The target is the hydrolase in the agr operon (ORF 5) of Campylobacter sputorum, possibly a single domain of it.

Target sequence: MKKLRICIIQTDIIMGKSDKNYHNIVNKMQDAMNVKPDVIVLPETLNLGFFPKENLYNLADKNGEKSKEIFGEFAKKYSVNIVAGSVINLKNNKIYNTNYSFDRNGNVINEYDKIHLFTPSKEHNYFENGDKISYFYIDGIKCSCFICYDLRFPEIFRIAALNGVSIVFLPAQWPLSRKNHLQTLIKARAIENQIFICSSCACGGVYGGILSGHSMLVNPLGEELMSFDEKENIQSCDINLDEILATKEKMNILNDIKFKIYDSFLP

Starting nanobody, numbered sequentially along the chain rather than by an antibody scheme: QVQLVESGGGLVQPRGSLRLSCAASGFTVSKSWMSWYRQAPGKEREMVSTIRGRGGSTNYSDSVKGRFTISRDNAKNTVYLHMNSLKPEDTAVYYCNAISPEGAPWGQGTQVTVSS

Backbone model:
């Protein structure tokens, strides 16, 4: 399996309005099926936006049941993989920012809780951080999903690459004012780890600012295969996974890592 | 083409009962997230009740809990809202909503009026 058609849905997410957000997203996923994608990629906190601070316990998904039902049934009906962004999610009386991903049979193939909570927005006061990196397979291709602020932490991307991940998906609600950081870091993570990175960013206005949009798909050389502006859009493109092997045959960055040396200087 | 058609609204006395129906076409209710909403004059549309496709578990807003029951008939592809102990405050247009793989339609609504 050497090719994959990726479809990114960049959309506005309405703060606190779970049913309206699912309504909008399902209709856009229907439109996305016109190009017969292998995987659909959705943005961070797609149920509630990022994030309502009032009544969060009652608004949150419960053990991902709504995400699992809606996207699981869609994935099964259309035989499409889904990286379902993330949802604000109540599990064991704690709130998480959770990615669920689905295979073509509607099975849940990933459950990842955002490890690095965004402290400037006080996310860490309302949410629990995850404590696991997870891997999943889309059509035999090994993947990981990290969420938004996780992008600023190169360590987890390097760990994923060392574990044979070919594609990292990055759902996000990133501020427009820091668009240059988003774009620079995505390219750096792809280049230094010789992997594909696919971000699906929300767009539109939120309390106190504007979300970036600027979803992006980059290859192992940091080249943009898909590039969005600030507006709602749906784009797809075919990627060729052979590019990872070809890049590594010319320069295998991961084989040159000197962890023993690095560890000797860590505080 | 996905469609929802509500029926069963009308004028009812306080403490009376009414059953609303929501007939679905173009998709399967047992595989969908089905909900009833209502909109009173001058107010925003609010969730009343939800029934999950998988497992059929239900949820209710606090204002109707204990008085209203959502149910479905999979053979007729129809969702019901059984309304008991009706109050004037329940006067609203009631809407059916679905979120399904085939689409996410709203019905046109059915009027429920509880006389004073």
């Amino acid at each position: 399996m050497k090719k994959l058609r990726i479809c990114i849905i960049q959309t506005d997410i309405i703060m606190g309005k779970s049913d309206k957000n699912y309504h909008n997203i399902v209709n856009k996923m229907q439109d996305a099926m016109n190009v017969k994608p292998d995987v659909i990629v959705l943005p961070e906190t797609l149920n509630l936006g990022f994030f309502p601070k009032e009544n969060l316990y009652n608004l949150a998904d419960k053990n991902g049941e709504k995400s699992k039902e809606i996207f699981g049934e869609f994935a099964k009906k259309y035989s499409v993989n889904i990286v379902a962004g993330s949802v604000i999610n109540l599990k064991n009386n704690k709130i998480y920012n959770t990615n669920y991903s689905f295979d073509r049979n509607g099975n849940v193939i990933n459950e990842y809780d955002k490890i690095h909570l965004f402290t400037p927005s006080k996310e860490h006061n309302y949410f629990e951080n995850g404590d696991k990196i997870s891997y999943f397979y889309i059509d035999g291709i090994k993947c990981s999903c990290f969420i938004c602020y996780d992008l600023r932490f190169p360590e987890i991307f390097r760990i994923a690459a060392l574990n044979g991940v070919s594609i990292v998906f990055l759902p996000a609600q990133w501020p427009l004012s820091r668009k240059n950081h988003l774009q620079t870091l995505i390219k750096a993570r792809a280049i230094e780890n010789q992997i594909f990175i696919c971000s699906s960013c929300a767009c539109g206005g939120v309390y106190g600012g504007i979300l970036s949009g600027h979803s992006m798909l980059v290859n192992p050389l940091g080249e943009e295969l898909m590039s969005f502006d600030e507006k709602e859009n749906i784009q797809s493109c075919d990627i060729n996974l052979d590019e990872i092997l070809a890049t590594k045959e010319k320069m295998n960055i991961l084989n040159d890592i000197k962890f023993k040396i690095y560890d000797s200087f860590l505080p | 083409q996905v469609q929802l058609v509500e029926s069963g609204g009308g004028l009812v006395q306080p403490r009376g009962s009414l059953r609303l129906s929501c007939a679905a076409s173009g998709f399967t209710v047992s595989k969908s997230w089905m909900s009833w909403y209502r909109q009173a004059p001058g107010k925003e549309r609010e969730m009343v009740s939800t029934i999950r496709g998988r497992g059929g578990s239900t949820n209710y807003s606090d204002s109707v809990k204990g008085r209203f029951t959502i149910s479905r008939d999979n053979a007729k592809n129809t969702v019901y809202l059984h309304m008991n102990s009706l109050k004037p405050e329940d006067t609203a247009v009631y809407y059916c909503n679905a979120i399904s793989p085939e689409g996410a339609p709203w019905g046109q609504g059915t009027q429920v009026t509880v006389s004073s």

Every structure and effect described here is a prediction, and none rests on a binding measurement.

The first candidate carries Ser32Lys, in CDR1, and predicted affinity decreases sharply. Ser32 only grazes the target's Glu69, and with lysine the complex can no longer be modelled reliably. A positive charge near a glutamate looks attractive on paper, and the contacts do not explain why it fares so poorly. The starting design remains the incumbent.

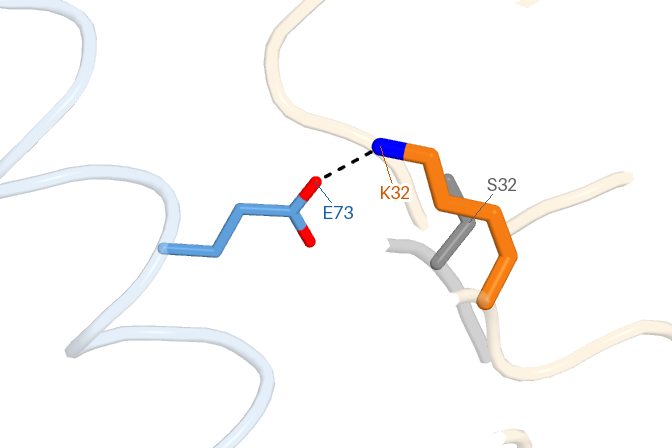
Close-up of Ser32Lys with the target's Glu73, showing the old side chain in gray, the new one in orange and target residues in blue. In every panel, a dashed line is a polar contact in that particular model; the text counts only contacts that most of the models share.

Arg52Gly, in CDR2, gives a predicted gain. Arg52 lies against the target's Glu65 and forms salt bridges with Glu65 and Glu69, whereas glycine only brushes Glu69. Elsewhere, the binder's Ser57 gains a hydrogen bond to Glu65, and the backbone of its Glu102 gains one to the target's Gln30. Exposed salt bridges can be worth little, because water solvates the separate charges well, and removing the long side chain may let the loop settle closer. This candidate becomes the incumbent.

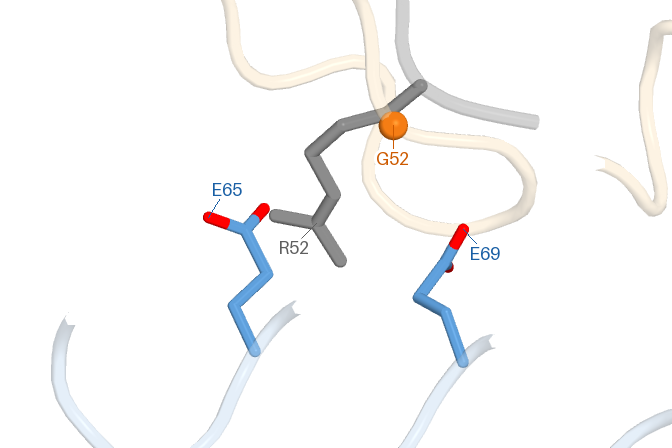
Close-up of Arg52Gly with the target's Glu65 and Glu69.

With Ser57Arg, also in CDR2, predicted binding is essentially unchanged. The serine's hydrogen bond to the target's Glu65 gives way to a salt bridge and side-chain contact with the same residue. The charge pair apparently offers no net advantage, perhaps because of the cost of ordering a flexible arginine. Ser57 stays.

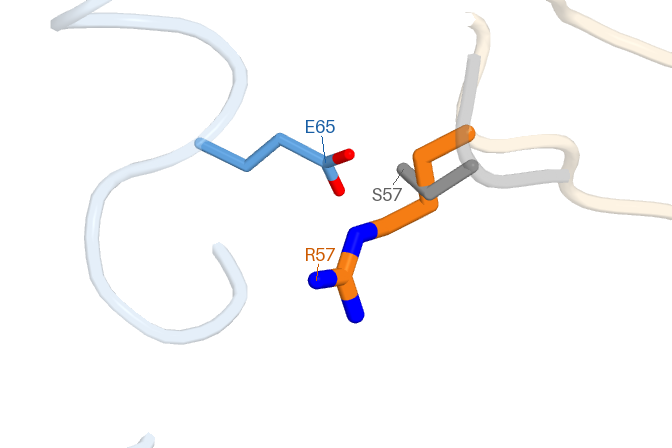
Close-up of Ser57Arg with the target's Glu65.

Gly52Asp brings a large predicted loss. Glycine at this CDR2 position makes only faint contact with the target's Glu69, and the aspartate variant has no dependable placement on the target. A carboxylate here would probably be repelled by Glu65 and Glu69, while also taking up room that glycine leaves free. The incumbent keeps Gly52.

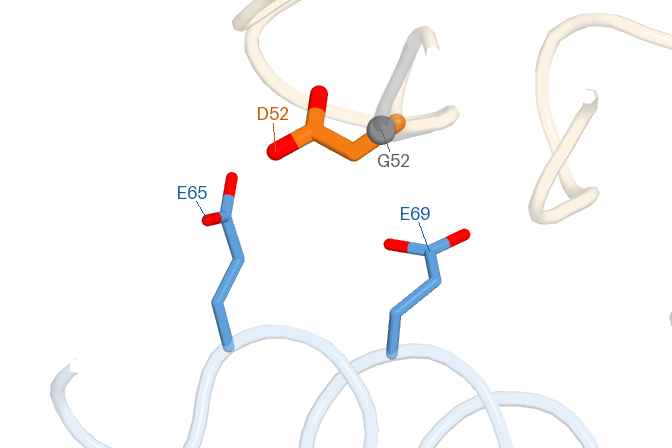
Close-up of Gly52Asp with the target's Glu65 and Glu69.

Lys31Arg, in CDR1, leaves predicted affinity about where it was. Both side chains rest against the target's Glu73. Each is long and positively charged, so the exchange seems to change little that the target can sense. It is not carried forward.

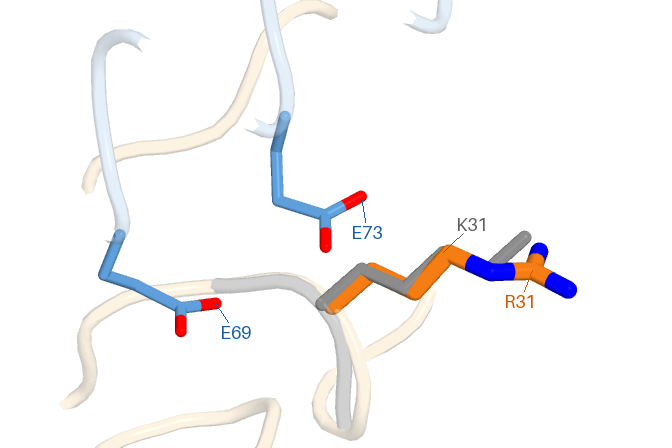
Close-up of Lys31Arg with the target's Glu69 and Glu73.

Ser57Thr makes no appreciable difference to predicted binding. In CDR2, threonine still touches the target's Glu65 but lacks the serine's hydrogen bond. Together with the arginine result, this suggests that position 57 can meet Glu65 in several ways and that the hydrogen bond itself is dispensable. Serine is retained.

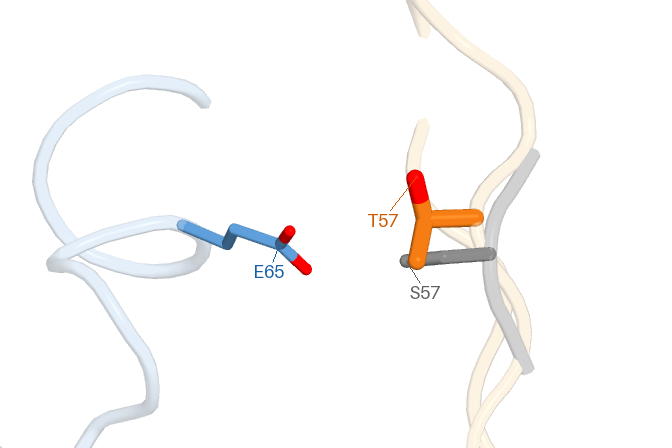
Close-up of Ser57Thr with the target's Glu65.

Predicted binding is greatly reduced by Ile99Met, in CDR3. Ile99 nestles against Tyr22, Val26 and Ile70, a hydrophobic patch on the target's helices, while the methionine variant yields no trustworthy model of the complex. Methionine is also nonpolar, but it is longer, unbranched and more flexible. The patch therefore seems to select for shape as well as hydrophobicity, and Ile99 stays.

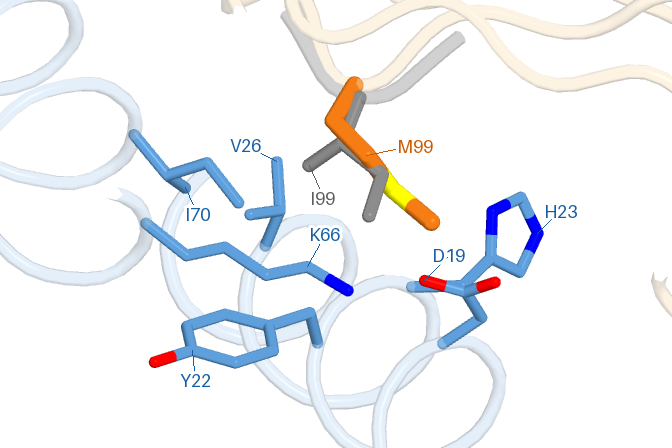
Close-up of Ile99Met with the target's Asp19, Tyr22, His23, Val26, Lys66 and Ile70.

Pro101Trp, further along CDR3, causes a steep decrease in predicted affinity. Pro101 fits against the target's Glu73, Phe74 and Lys77, and its backbone hydrogen-bonds to Gln30 and Tyr78. With tryptophan, the binding mode becomes uncertain. The indole may be too large for the site, and the loop also loses the backbone restraint that proline supplies. The substitution is dropped.

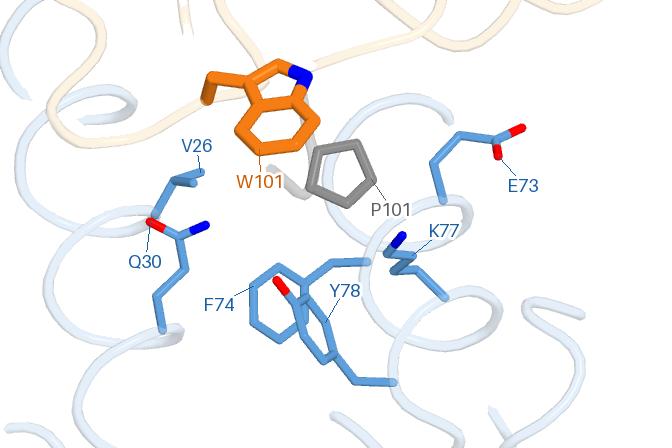
Close-up of Pro101Trp, laid onto the earlier design's pose, with the target's Val26, Gln30, Glu73, Phe74, Lys77 and Tyr78.

For Trp33Tyr, in CDR1, the result is a predicted loss. Trp33 spreads across the target's Glu65, Lys66, Glu69 and Ile70, whereas tyrosine reaches only Lys66 and Ile70. The binder's Ser57 also loses its hydrogen bond to Glu65. The smaller ring probably covers too little of this helix, where the aliphatic stems of charged residues offer surface for an indole to lie on. Tryptophan is kept.

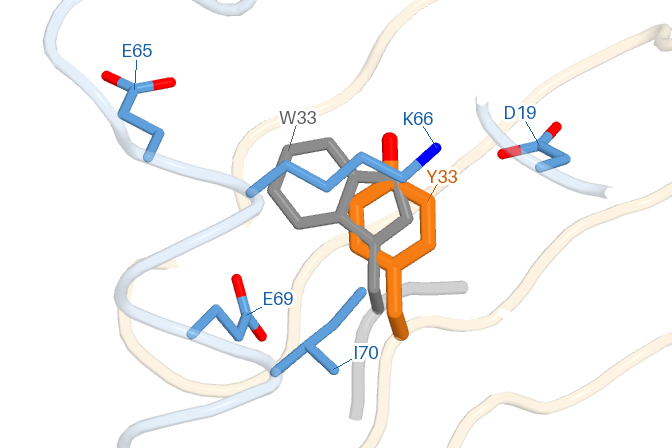
Close-up of Trp33Tyr with the target's Asp19, Glu65, Lys66, Glu69 and Ile70.

Under Pro101Gln, predicted affinity decreases markedly. Proline's snug contact with the target's Glu73, Phe74 and Lys77 has no reliable counterpart in the variant, whose position cannot be established. Since a flexible polar residue fares as poorly as a bulky aromatic one, proline's compact ring and its hold on the CDR3 backbone are likely what matter. Pro101 remains.

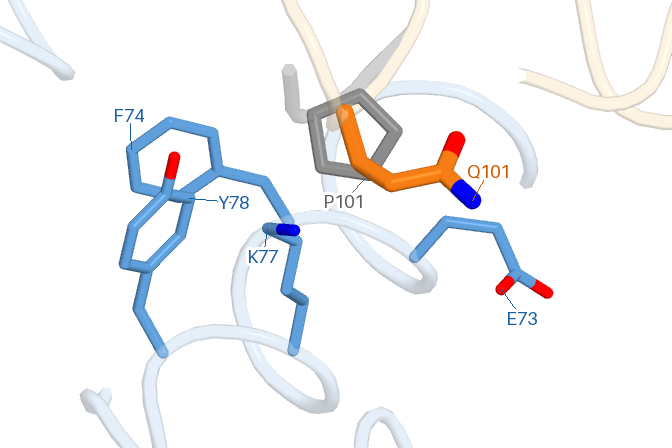
Close-up of Pro101Gln with the target's Glu73, Phe74, Lys77 and Tyr78.

Lys31His is neutral for predicted binding. Histidine leans on the target's Glu73 much as lysine does. It is shorter and usually uncharged at neutral pH, so this CDR1 position appears to need neither length nor a full positive charge in this design. The incumbent is unchanged.

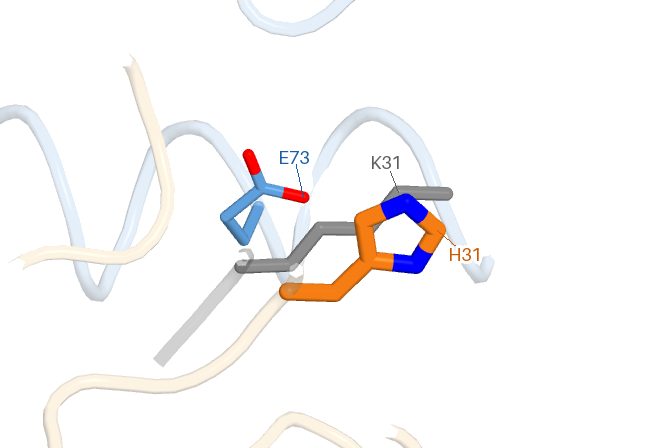
Close-up of Lys31His with the target's Glu73.

A large predicted loss follows Arg54Tyr, in CDR2. Arg54 hydrogen-bonds to the target's Glu69 through its backbone and lies along Glu73, forming a salt bridge despite the like charge of the target's Lys76 nearby. No credible arrangement of the complex emerges with tyrosine. Losing the charge pair may be responsible, or the rigid ring may disturb the loop's approach to Glu69. Arg54 stays.

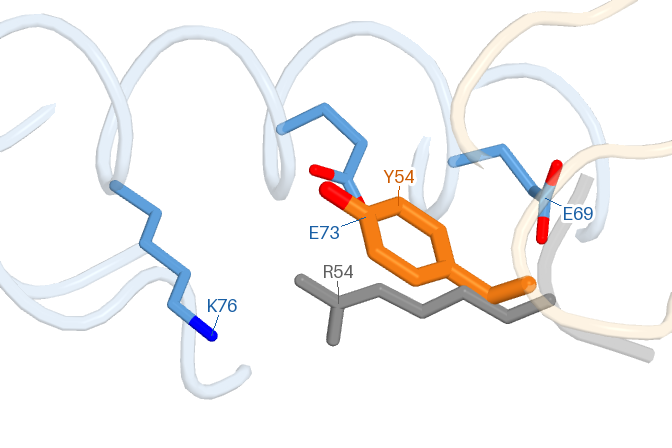
Close-up of Arg54Tyr, laid onto the earlier design's pose, with the target's Glu69, Glu73 and Lys76.

Predicted binding is improved by Ser100Arg, in CDR3. Serine skims the target's Val26, and arginine only skims Val26 and Gln30, so the direct contacts do not explain the result. Elsewhere, the binder's Ser35, Tyr37 and Asn59 gain hydrogen bonds to the target's Asp19, His23 and Asn58 backbone, respectively. Meanwhile the binder's Lys31 loosens from Glu73, its Glu44 loses a salt bridge to Lys17, and its Pro101 loses the backbone hydrogen bond to Tyr78. These scattered changes suggest a small reseating of the whole nanobody. The candidate takes over as the incumbent.

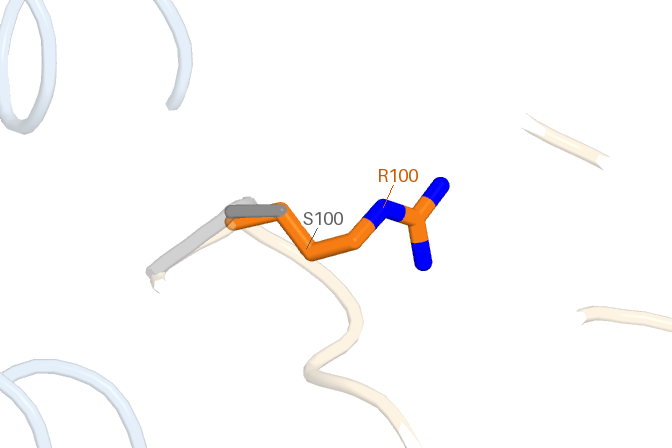
Close-up of Ser100Arg, with no target residue near enough to be drawn.

Lys31Arg, tried on this new background, produces no clear change in predicted affinity. Lysine and arginine alike now make only glancing contact with the target's Glu73, which fits a tolerant position at the edge of the interface. Lys31 is retained.

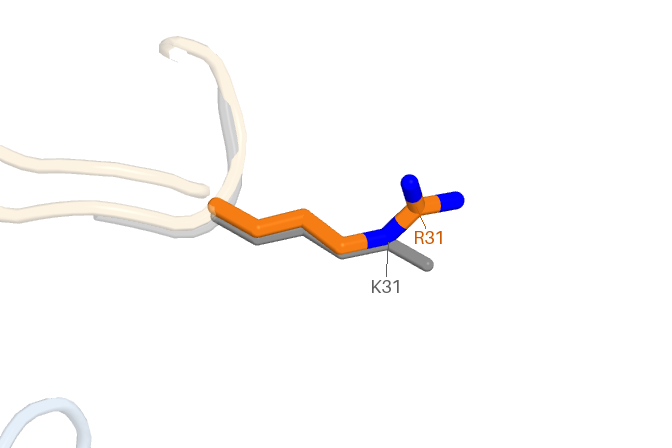
Close-up of Lys31Arg, with no target residue within drawing range.

With Ser32Tyr, in CDR1, predicted affinity increases. Ser32 has no persistent target contact in the incumbent, whereas tyrosine lies against the target's Glu73. The binder's Lys31 gains a salt bridge to Glu73 and its Trp33 a hydrogen bond to Glu69, although its Ile99 loses contact with Asp19 and Tyr22. The ring may add contact surface and steady its neighbors in the loop. Bulk alone is thus unlikely to explain the earlier lysine result, though that was on a different background. This candidate becomes the incumbent.

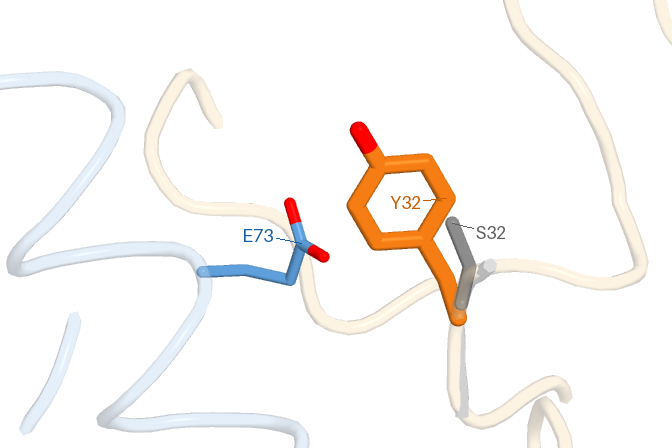
Close-up of Ser32Tyr with the target's Glu73.

The best design overall is Ser32Tyr + Arg52Gly + Ser100Arg, which shows a large predicted gain over the start and a confidently modelled interface.

Its sequence is: QVQLVESGGGLVQPRGSLRLSCAASGFTVSKYWMSWYRQAPGKEREMVSTIGGRGGSTNYSDSVKGRFTISRDNAKNTVYLHMNSLKPEDTAVYYCNAIRPEGAPWGQGTQVTVSS

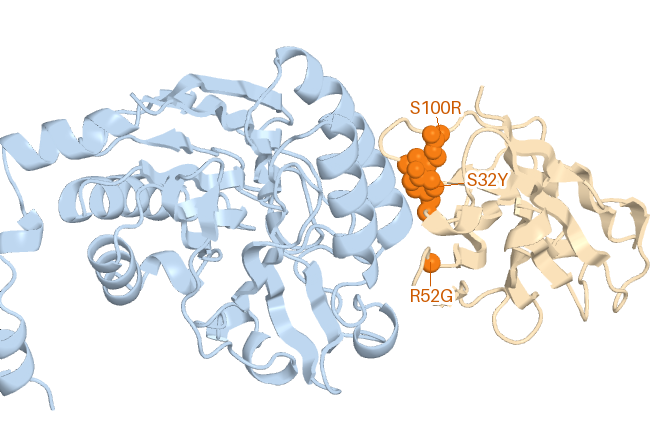
The whole final complex, with the target in pale blue, the binder in pale orange and the side chains that differ from the start as orange spheres.

Against this target, the predictions favor a binder that fits closely along the acidic helical face formed by Glu65, Glu69 and Glu73. In CDR1, that means a broad tryptophan at 33 and a tyrosine at 32. In CDR2, it means arginine at 54 to pair with Glu73, and glycine at 52, with the backbone of residues 53 to 56 hydrogen-bonding to the target's Glu65 and Glu69. In CDR3, the predictions favor branched, hydrophobic Ile99 against the target's His23 and Ile70, and compact, rigid Pro101 against its Phe74 and Tyr78. Arginine is preferred to serine at 100, apparently for indirect reasons. The binder's Ser35 and Tyr37 hydrogen-bond to the target's Asp19, and its Glu102 pairs with Lys77, though these positions are untested. Binder positions 31 and 57 tolerate every alternative tried.

The predictions disfavor aspartate or arginine at 52, lysine at 32, tyrosine at 33 or 54, methionine at 99, and tryptophan or glutamine at 101. Although the surface is acidic, added positive charge is no dependable route to higher predicted affinity, and shape appears to matter at least as much.